The starting design is a nanobody that lies against a helical face of a Pedobacter response regulator, gripping it with all three CDR loops and part of its framework.

Target: MEKKILVIDDNADILELVTMILELDGFEVVSSKNGLETESLVAEHKPDAILLDVLLGNVDGRYLCHLVKSNSETSHIPVIMISASHAARSIQEGYCQPDDFVSKPFDIDDLVFRIRKLL

Starting nanobody: QVQLVESGGGLVQAGGSLRLSCAASGSNVTYILMGWYRQAPGKQREVVATSTSRGRTRYADSVKGRFTISRDNDKNTVDLQMNNLKPEDTADYYCRAFATSVSGGWEFYWGQGTQVTVSS

Predicted structure:
């Protein structure tokens, strides 16, 4: 059984690290540096979970999380928000309801554990 | 600043063994993951094996059972024992490190590479 993970982060090295580890663990990975592609990638690939960075250049990952959770066709997909240490004050109750939240820098084994826990 | 220095490459006949070593210099970082990649002529660089700071190892399917990665956290070295080598293992082998600085930022490093040639 192959689960599909969508990873959205504008840092190419973080995308490489996460993609590599997930693929070595048997996941299929779709990745993008462009947060504006998030909705189309979710619709096209129908991932089993989404890893979503908060700071995505000219778009806020919390808004993208809100869009995924507000759409009845995608609201069931687990979303893990990933952000630097200031993310706590940028997440508002009721605005975006991610299934989990991970601070950068993160332990890669812990991240994989959190993903598996939501699948 | 961190430098990754590989050693141990060379020419070996098919069925033989080599051990690659990578030493990481630098005292102001924590190595989250260290690993080995390879690039054969005309091909894209691919991951071979990784080891996390917690000691979890992962391998590409093409090398499982033949290669073993080991890490010495005291020396900040990562070694790749390559057994039962095949001509398709011929490549430049690169050490890769993903680290965090004492200031909390991510830092990413490549070594310069070491050549492995497996002759039939």
């Amino acid at each position: 059984m192959e689960k599909k993970i969508l990873v959205i982060d504008d840092n190419a090295d973080i995308l490489e690290l996460v993609t590599m580890i997930l693929e070595l663990d048997g996941f299929e990975v779709v990745s993008s540096k462009n947060g504006l592609e998030t909705e189309s990638l979710v619709a096209e690939h129908k991932p089993d979970a989404i890893l979503l960075d908060v700071l995505l250049g000219n778009v806020d990952g919390r808004y993208l999380c809100h869009l995924v959770k507000s759409n009845s066709e995608t609201s069931h997909i687990p979303v893990i928000m990933i952000s630097a240490s200031h993310a706590a004050r940028s997440i508002q109750e009721g605005y975006c309801q991610p299934d989990d939240f991970v601070s950068k820098p993160f332990d890669i084994d812990d991240l994989v554990f959190r993903i598996r826990k939501l699948l | 600043q961190v430098q990754l220095v590989e050693s141990g490459g060379g020419l070996v006949q098919a069925g033989g063994s080599l051990r690659l070593s990578c030493a990481a210099s630098g005292s102001n970082v924590t190595y989250i993951l260290m690993g080995w990649y390879r690039q054969a002529p005309g091909k894209q660089r691919e991951v071979v094996a990784t080891s996390t700071s917690r000691g979890r190892t992962r391998y590409a399917d093409s090398v499982k059972g033949r290669f073993t990665i080991s890490r010495d956290n005291d020396k900040n070295t990562v070694d790749l024992q390559m057994n039962n080598l095949k001509p398709e293992d011929t490549a430049d082998y690169y050490c890769r490190a993903f680290a965090t600085s004492v200031s909390g930022g991510w830092e990413f490093y490549w070594g310069q590479g070491t050549q492995v040639t497996v002759s039939s």

Numbering runs sequentially along each chain, without an antibody scheme. The binder's framework and CDR1 cover a hydrophobic strip formed by the target's Met20, Ile21 and Leu24. CDR2 points arginines at the target's Asp25, Asp107 and Asp109, while CDR3 reaches from its Asp13 and Glu16 to the loop holding Pro105 and Phe106.

Every structure and outcome here is a computer prediction, untested by experiment. Each mutant is compared with the parent, the best design up to that point.

## Mutant 1: position 56

Problem: What happens on changing the binder's arginine 56 to isoleucine, in CDR2?

Solution: Predicted affinity rises, and this mutant becomes the parent. Ile56 gives up a salt bridge to the target's Asp25 but still rests against Asp109. The binder's Ile32 and Thr52 now reach the target's Ile108, so closer packing nearby may outweigh the lost charge pair.

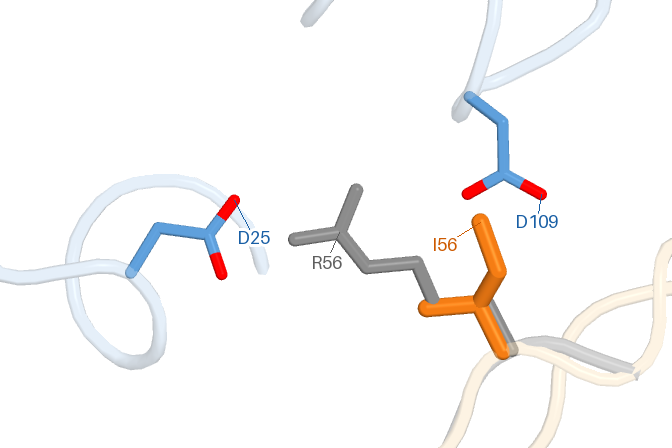
Arginine 56 to isoleucine beside the target's Asp25 and Asp109, with the old side chain gray, the new one orange and target residues blue. Each close-up shows one of several predicted models, with close polar atoms joined by dashes; the text goes by what most predictions agree on, which may be fewer bonds.

## Mutant 2: position 108

Problem: How does CDR3 respond to phenylalanine 108 to tyrosine?

Solution: Predicted affinity falls. Either ring lies against the target's Asp13, but the binder loses Arg96's salt bridge to Asp13, along with Tyr37's hydrogen bond and Phe98's packing to the target's Glu16. The added hydroxyl may unsettle these neighbours.

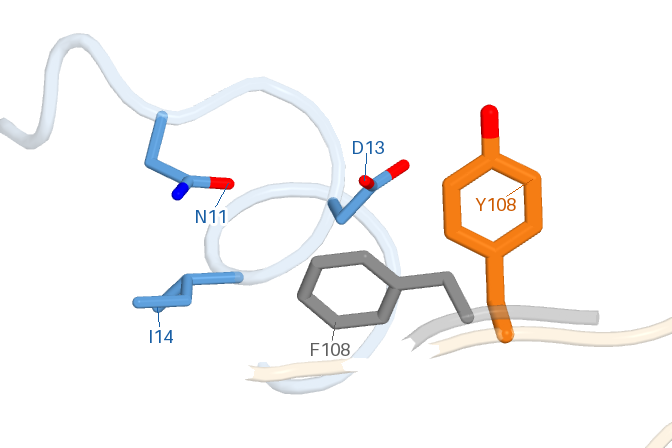
Phenylalanine 108 to tyrosine, with the target's Asn11, Asp13 and Ile14.

## Mutant 3: CDR2 and CDR3

Problem: What comes of combining serine 53 to glycine, arginine 54 to leucine and arginine 58 to lysine in CDR2 with phenylalanine 98 to leucine in CDR3?

Solution: Predicted affinity falls sharply, and no reliable pose emerges. In the parent, Arg58 lies across the target's Ile21 and Leu24 while pairing with Asp25 and Asp109. Lysine keeps the charge but lacks that broad, forked tip. Still, no single edit can be blamed.

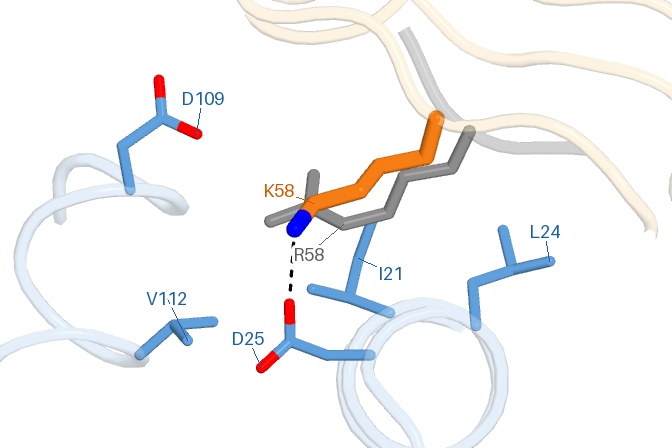
Arginine 58 to lysine, with the target's Ile21, Leu24, Asp25, Asp109 and Val112.

## Mutant 4: position 54

Problem: What does arginine 54 to glycine do in CDR2?

Solution: Predicted affinity holds about steady, and the parent stays. The salt bridge to the target's Asp107 disappears, and glycine only grazes Asp109. That bridge seems to add little, as is common for charge pairs exposed to water.

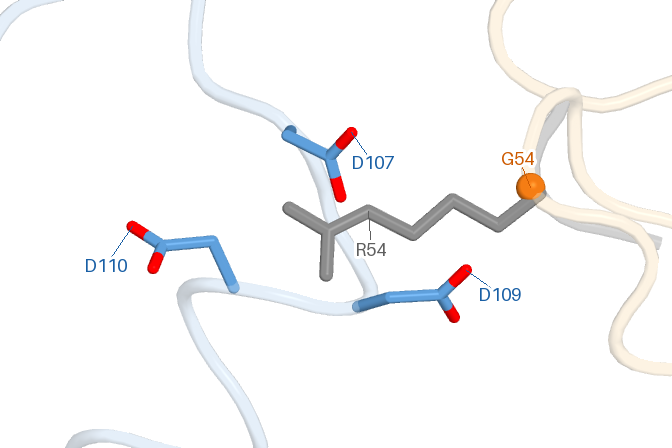
Arginine 54 to glycine, with the target's Asp107, Asp109 and Asp110.

## Mutant 5: position 54 again

Problem: And arginine 54 to tyrosine?

Solution: There is little change in predicted affinity, so the edit is not kept. The ring packs against the target's Asp109, as arginine does. The salt bridge goes, while the binder's Ser53 picks up a hydrogen bond to the target's Asp107.

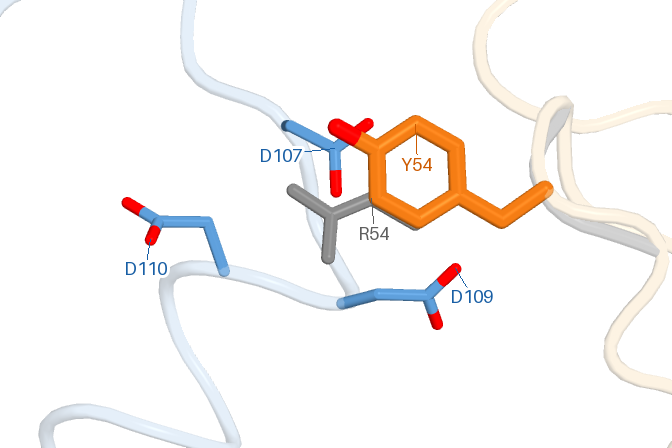
Arginine 54 to tyrosine, with the target's Asp107, Asp109 and Asp110.

## Mutant 6: position 106

Problem: What follows from tryptophan 106 to valine in CDR3?

Solution: Predicted affinity falls. Tryptophan spans the target's Ile14, Leu17, Pro105 and Phe106, whereas valine merely brushes Ile14 and is probably too short for this hydrophobic patch. The binder's Tyr37 and Arg96 also lose polar links to the target's Glu16 and Asp13, respectively.

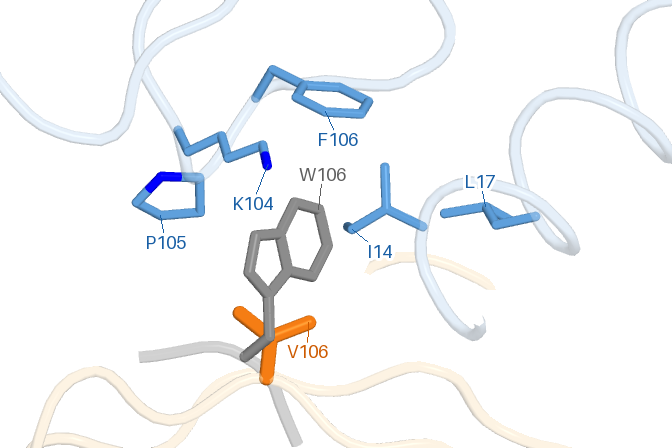
Tryptophan 106 to valine, with the target's Ile14, Leu17, Lys104, Pro105 and Phe106.

## Mutant 7: all three loops

Problem: How do isoleucine 32 to lysine in CDR1, arginine 54 to lysine, arginine 58 to tyrosine and phenylalanine 108 to valine fare together?

Solution: The result is a steep fall in predicted affinity, with no dependable placement on the target. The edits put a charge where the binder meets the target's Ile108, remove Arg58's salt bridges and shrink the side chain facing the target's Asp13. Any of these could contribute.

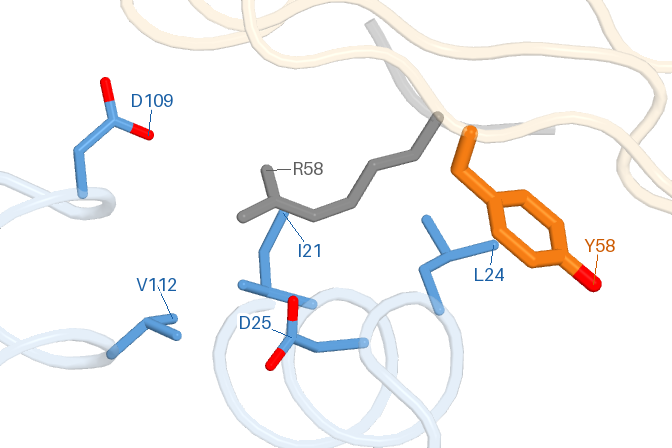
Arginine 58 to tyrosine, with the target's Ile21, Leu24, Asp25, Asp109 and Val112.

## Mutant 8: position 52

Problem: What is the effect of threonine 52 to isoleucine in CDR2?

Solution: Predicted affinity falls a long way. Threonine packs on the target's Ile108 and Asp109 and hydrogen-bonds to the latter. Isoleucine cannot make that bond, and the pose shifts, bringing it against the target's Leu24. The binder's Leu33 leaves the target's Leu17 and Ile21, and Val47 leaves Leu24. The small hydroxyl-bearing residue likely helps hold the binder in register.

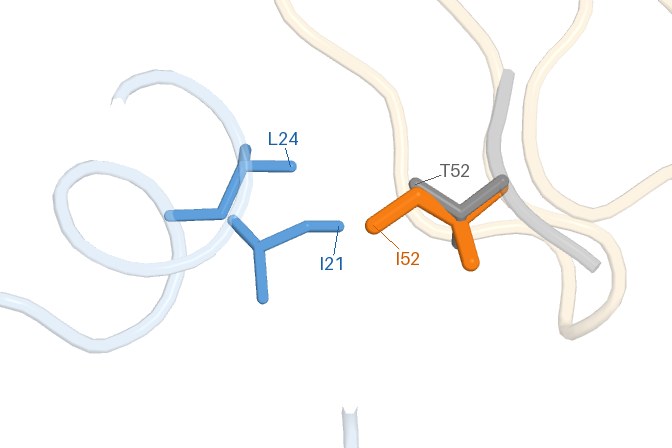
Threonine 52 to isoleucine near the target's Ile21 and Leu24, with the old binder overlaid on the new pose.

## Mutant 9: position 59

Problem: Where does tyrosine 59 to asparagine, at the end of CDR2, lead?

Solution: It leads to a fall in predicted affinity. Both side chains make only glancing contact with the target's Leu24, so the contacts do not explain the result.

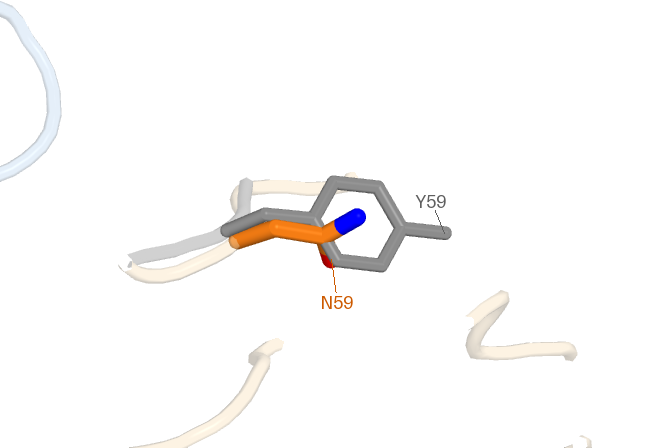
Tyrosine 59 to asparagine, with no target residue near enough to draw.

## Mutant 10: CDR2 and CDR3

Problem: What about serine 53 to threonine and arginine 58 to glycine, joined by phenylalanine 98 to aspartate and glycine 104 to tyrosine in CDR3?

Solution: Predicted affinity falls heavily, and the binder finds no convincing pose. Glycine removes Arg58's whole side chain, while aspartate puts a negative charge where Phe98 packs on the target's Glu16 and Leu17. Both are plausible causes, though neither is isolated.

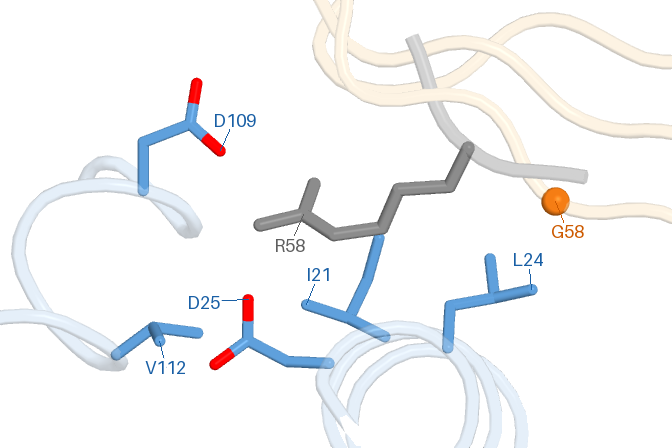
Arginine 58 to glycine, with the target's Ile21, Leu24, Asp25, Asp109 and Val112.

## Mutant 11: two edits per loop

Problem: What results from arginine 54 to glycine and isoleucine 56 to arginine in CDR2, plus threonine 100 to valine and tryptophan 106 to phenylalanine in CDR3?

Solution: Predicted affinity falls. The binder's Val100 and Phe106 keep their predecessors' contacts, Gly54 makes no lasting one, and Arg56 regains the target's Asp25. However, hydrophobic packing on the target's Ile21, Leu24 and Ile108 is reduced. Undoing the first mutant's edit may account for some of the loss.

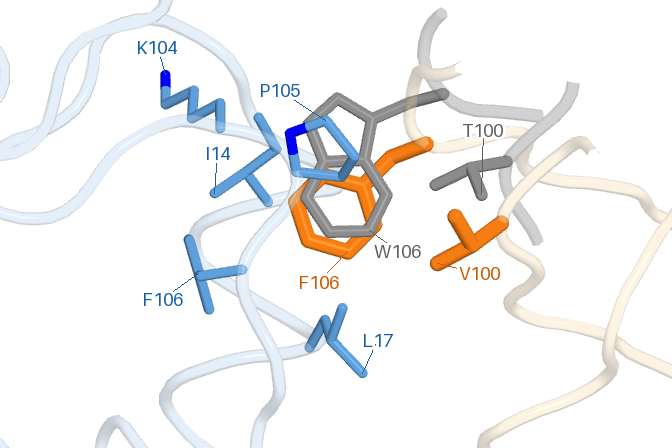
Tryptophan 106 to phenylalanine and threonine 100 to valine, with the target's Ile14, Leu17, Lys104, Pro105 and Phe106.

## Mutant 12: position 54

Problem: How does arginine 54 to serine compare?

Solution: Predicted affinity is essentially unchanged, and the parent remains. A hydrogen bond to the target's Asp109 replaces the salt bridge to Asp107, and the binder's Ile32 slips off the target's Ile108. Position 54 appears tolerant of very different side chains.

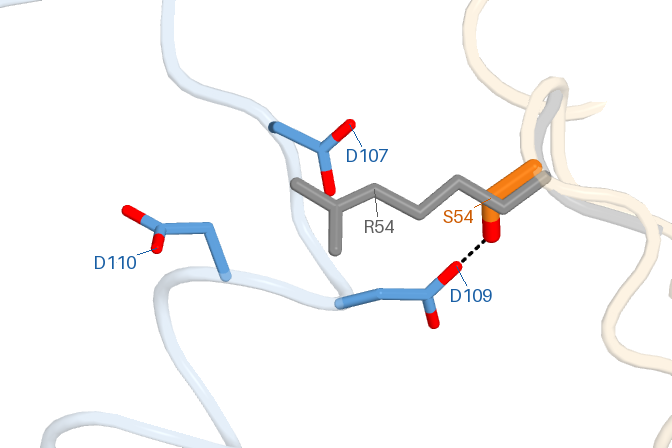
Arginine 54 to serine, with the target's Asp107, Asp109 and Asp110.

## Mutant 13: CDR2 and CDR3

Problem: What happens with arginine 54 to tyrosine, tyrosine 59 to phenylalanine, and CDR3's arginine 96 to glycine and phenylalanine 98 to leucine?

Solution: A large fall in predicted affinity follows, with no trustworthy pose. Tyr54 is harmless alone, so suspicion shifts to the others. Glycine cannot replace Arg96's salt bridges to the target's Asp13 and Glu16, and leucine offers Leu17 less surface than Phe98 does.

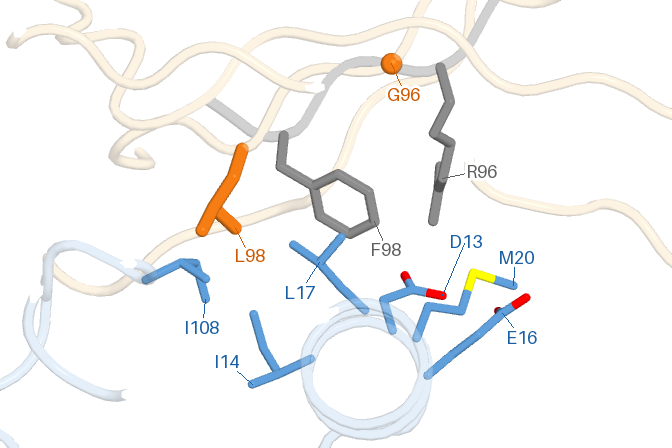
Phenylalanine 98 to leucine and arginine 96 to glycine, with the target's Asp13, Ile14, Glu16, Leu17, Met20 and Ile108.

## Mutant 14: position 106

Problem: What does tryptophan 106 to methionine bring to CDR3?

Solution: Predicted affinity rises, making this the new parent. Methionine keeps the target's Ile14, Pro105 and Phe106 and trades Leu17 for Lys104, while the binder's Phe98 gains the target's Asp13 and Ile14. A long, flexible hydrophobic chain may fit here more easily than a rigid ring. The gain comes despite Arg58 losing its bridge to the target's Asp109 and the binder's Glu107 approaching the like-charged Asp13.

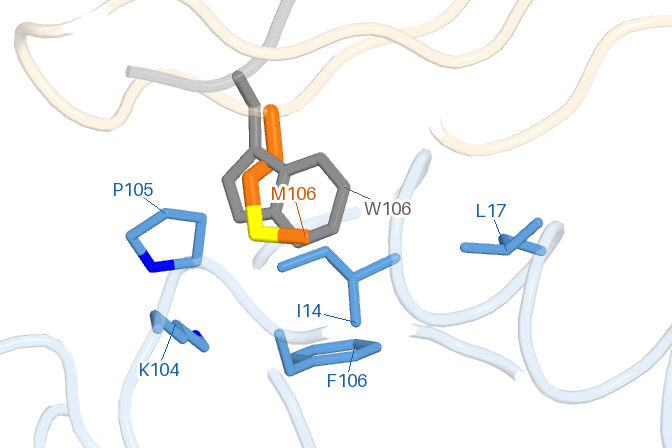
Tryptophan 106 to methionine, with the target's Ile14, Leu17, Lys104, Pro105 and Phe106.

## Mutant 15: CDR1 and CDR2

Problem: How do tyrosine 31 to phenylalanine and isoleucine 32 to leucine in CDR1 combine with serine 53 to asparagine and arginine 54 to histidine?

Solution: Predicted affinity rises, and all four edits pass into the parent. His54 hydrogen-bonds to the target's Asp107 in place of the salt bridge. Leu32 stays on the target's Ile108, and neighbouring Leu33 gains Ile108 and Met20 while leaving Leu17. The binder's Phe31 and Asn53 have little or no contact. Better hydrophobic packing may explain the gain, but no one edit can claim it.

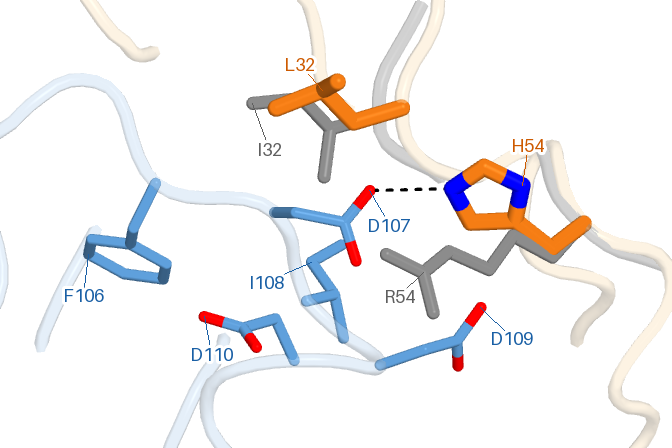
Arginine 54 to histidine and isoleucine 32 to leucine, with the target's Phe106, Asp107, Ile108, Asp109 and Asp110.

## Mutant 16: position 106 again

Problem: What does methionine 106 to tyrosine do in CDR3?

Solution: Predicted affinity falls steeply. Tyrosine still touches the target's Ile14 and Pro105 and hydrogen-bonds to the backbone of its Phe106, but stops packing on Lys104 and Phe106. Since the larger tryptophan is tolerated, the hydroxyl or the ring's placement is a likelier problem than bulk.

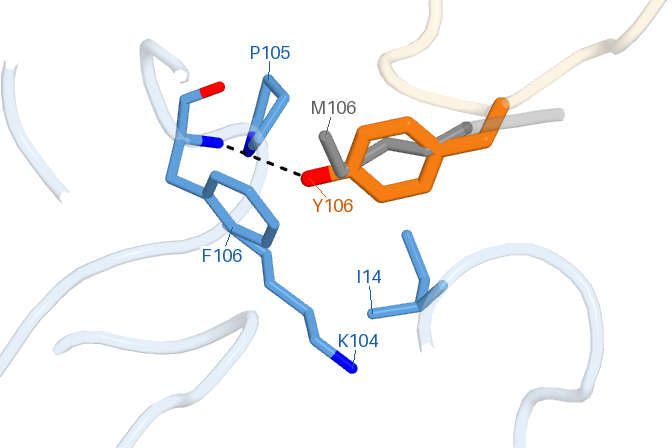
Methionine 106 to tyrosine, with the target's Ile14, Lys104, Pro105 and Phe106.

## What the target wants

The best design is mutant 15, with a confidently modelled interface and predicted affinity far above the start. It carries Phe31, Leu32, Asn53, His54, Ile56 and Met106.

Final nanobody: QVQLVESGGGLVQAGGSLRLSCAASGSNVTFLLMGWYRQAPGKQREVVATSTNHGITRYADSVKGRFTISRDNDKNTVDLQMNNLKPEDTADYYCRAFATSVSGGMEFYWGQGTQVTVSS

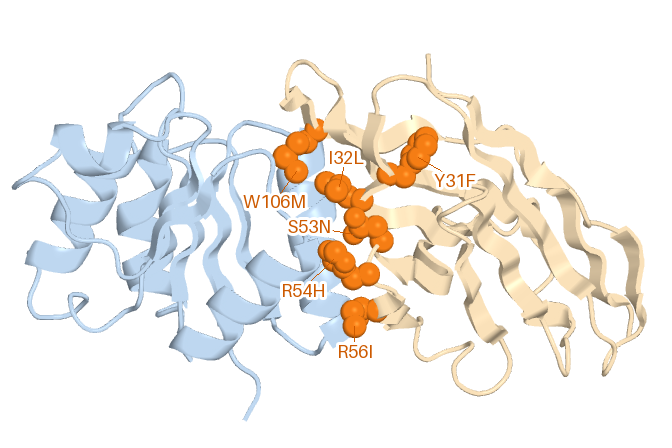
The final complex, with the target pale blue, the binder pale orange and side chains that differ from the start as orange spheres.

The predictions favor hydrophobic cover for the target's Met20, Ile21, Leu24 and Ile108, supplied by the binder's Leu32, Leu33, Tyr37 and Val47. In CDR2, they favor a small hydrogen-bonding threonine at 52 and isoleucine over arginine at 56, while position 54 needs no charge. In CDR3, they favor a long, flexible hydrophobic residue at 106 and phenylalanine at 108.

The binder's Arg58 and Arg96, which pair with the target's Asp25 and Glu16, look worth keeping, as does Phe98, although all were changed only alongside other edits. The substitutions to avoid in the binder, by these predictions, are isoleucine at 52, asparagine at 59, valine or tyrosine at 106, and tyrosine at 108.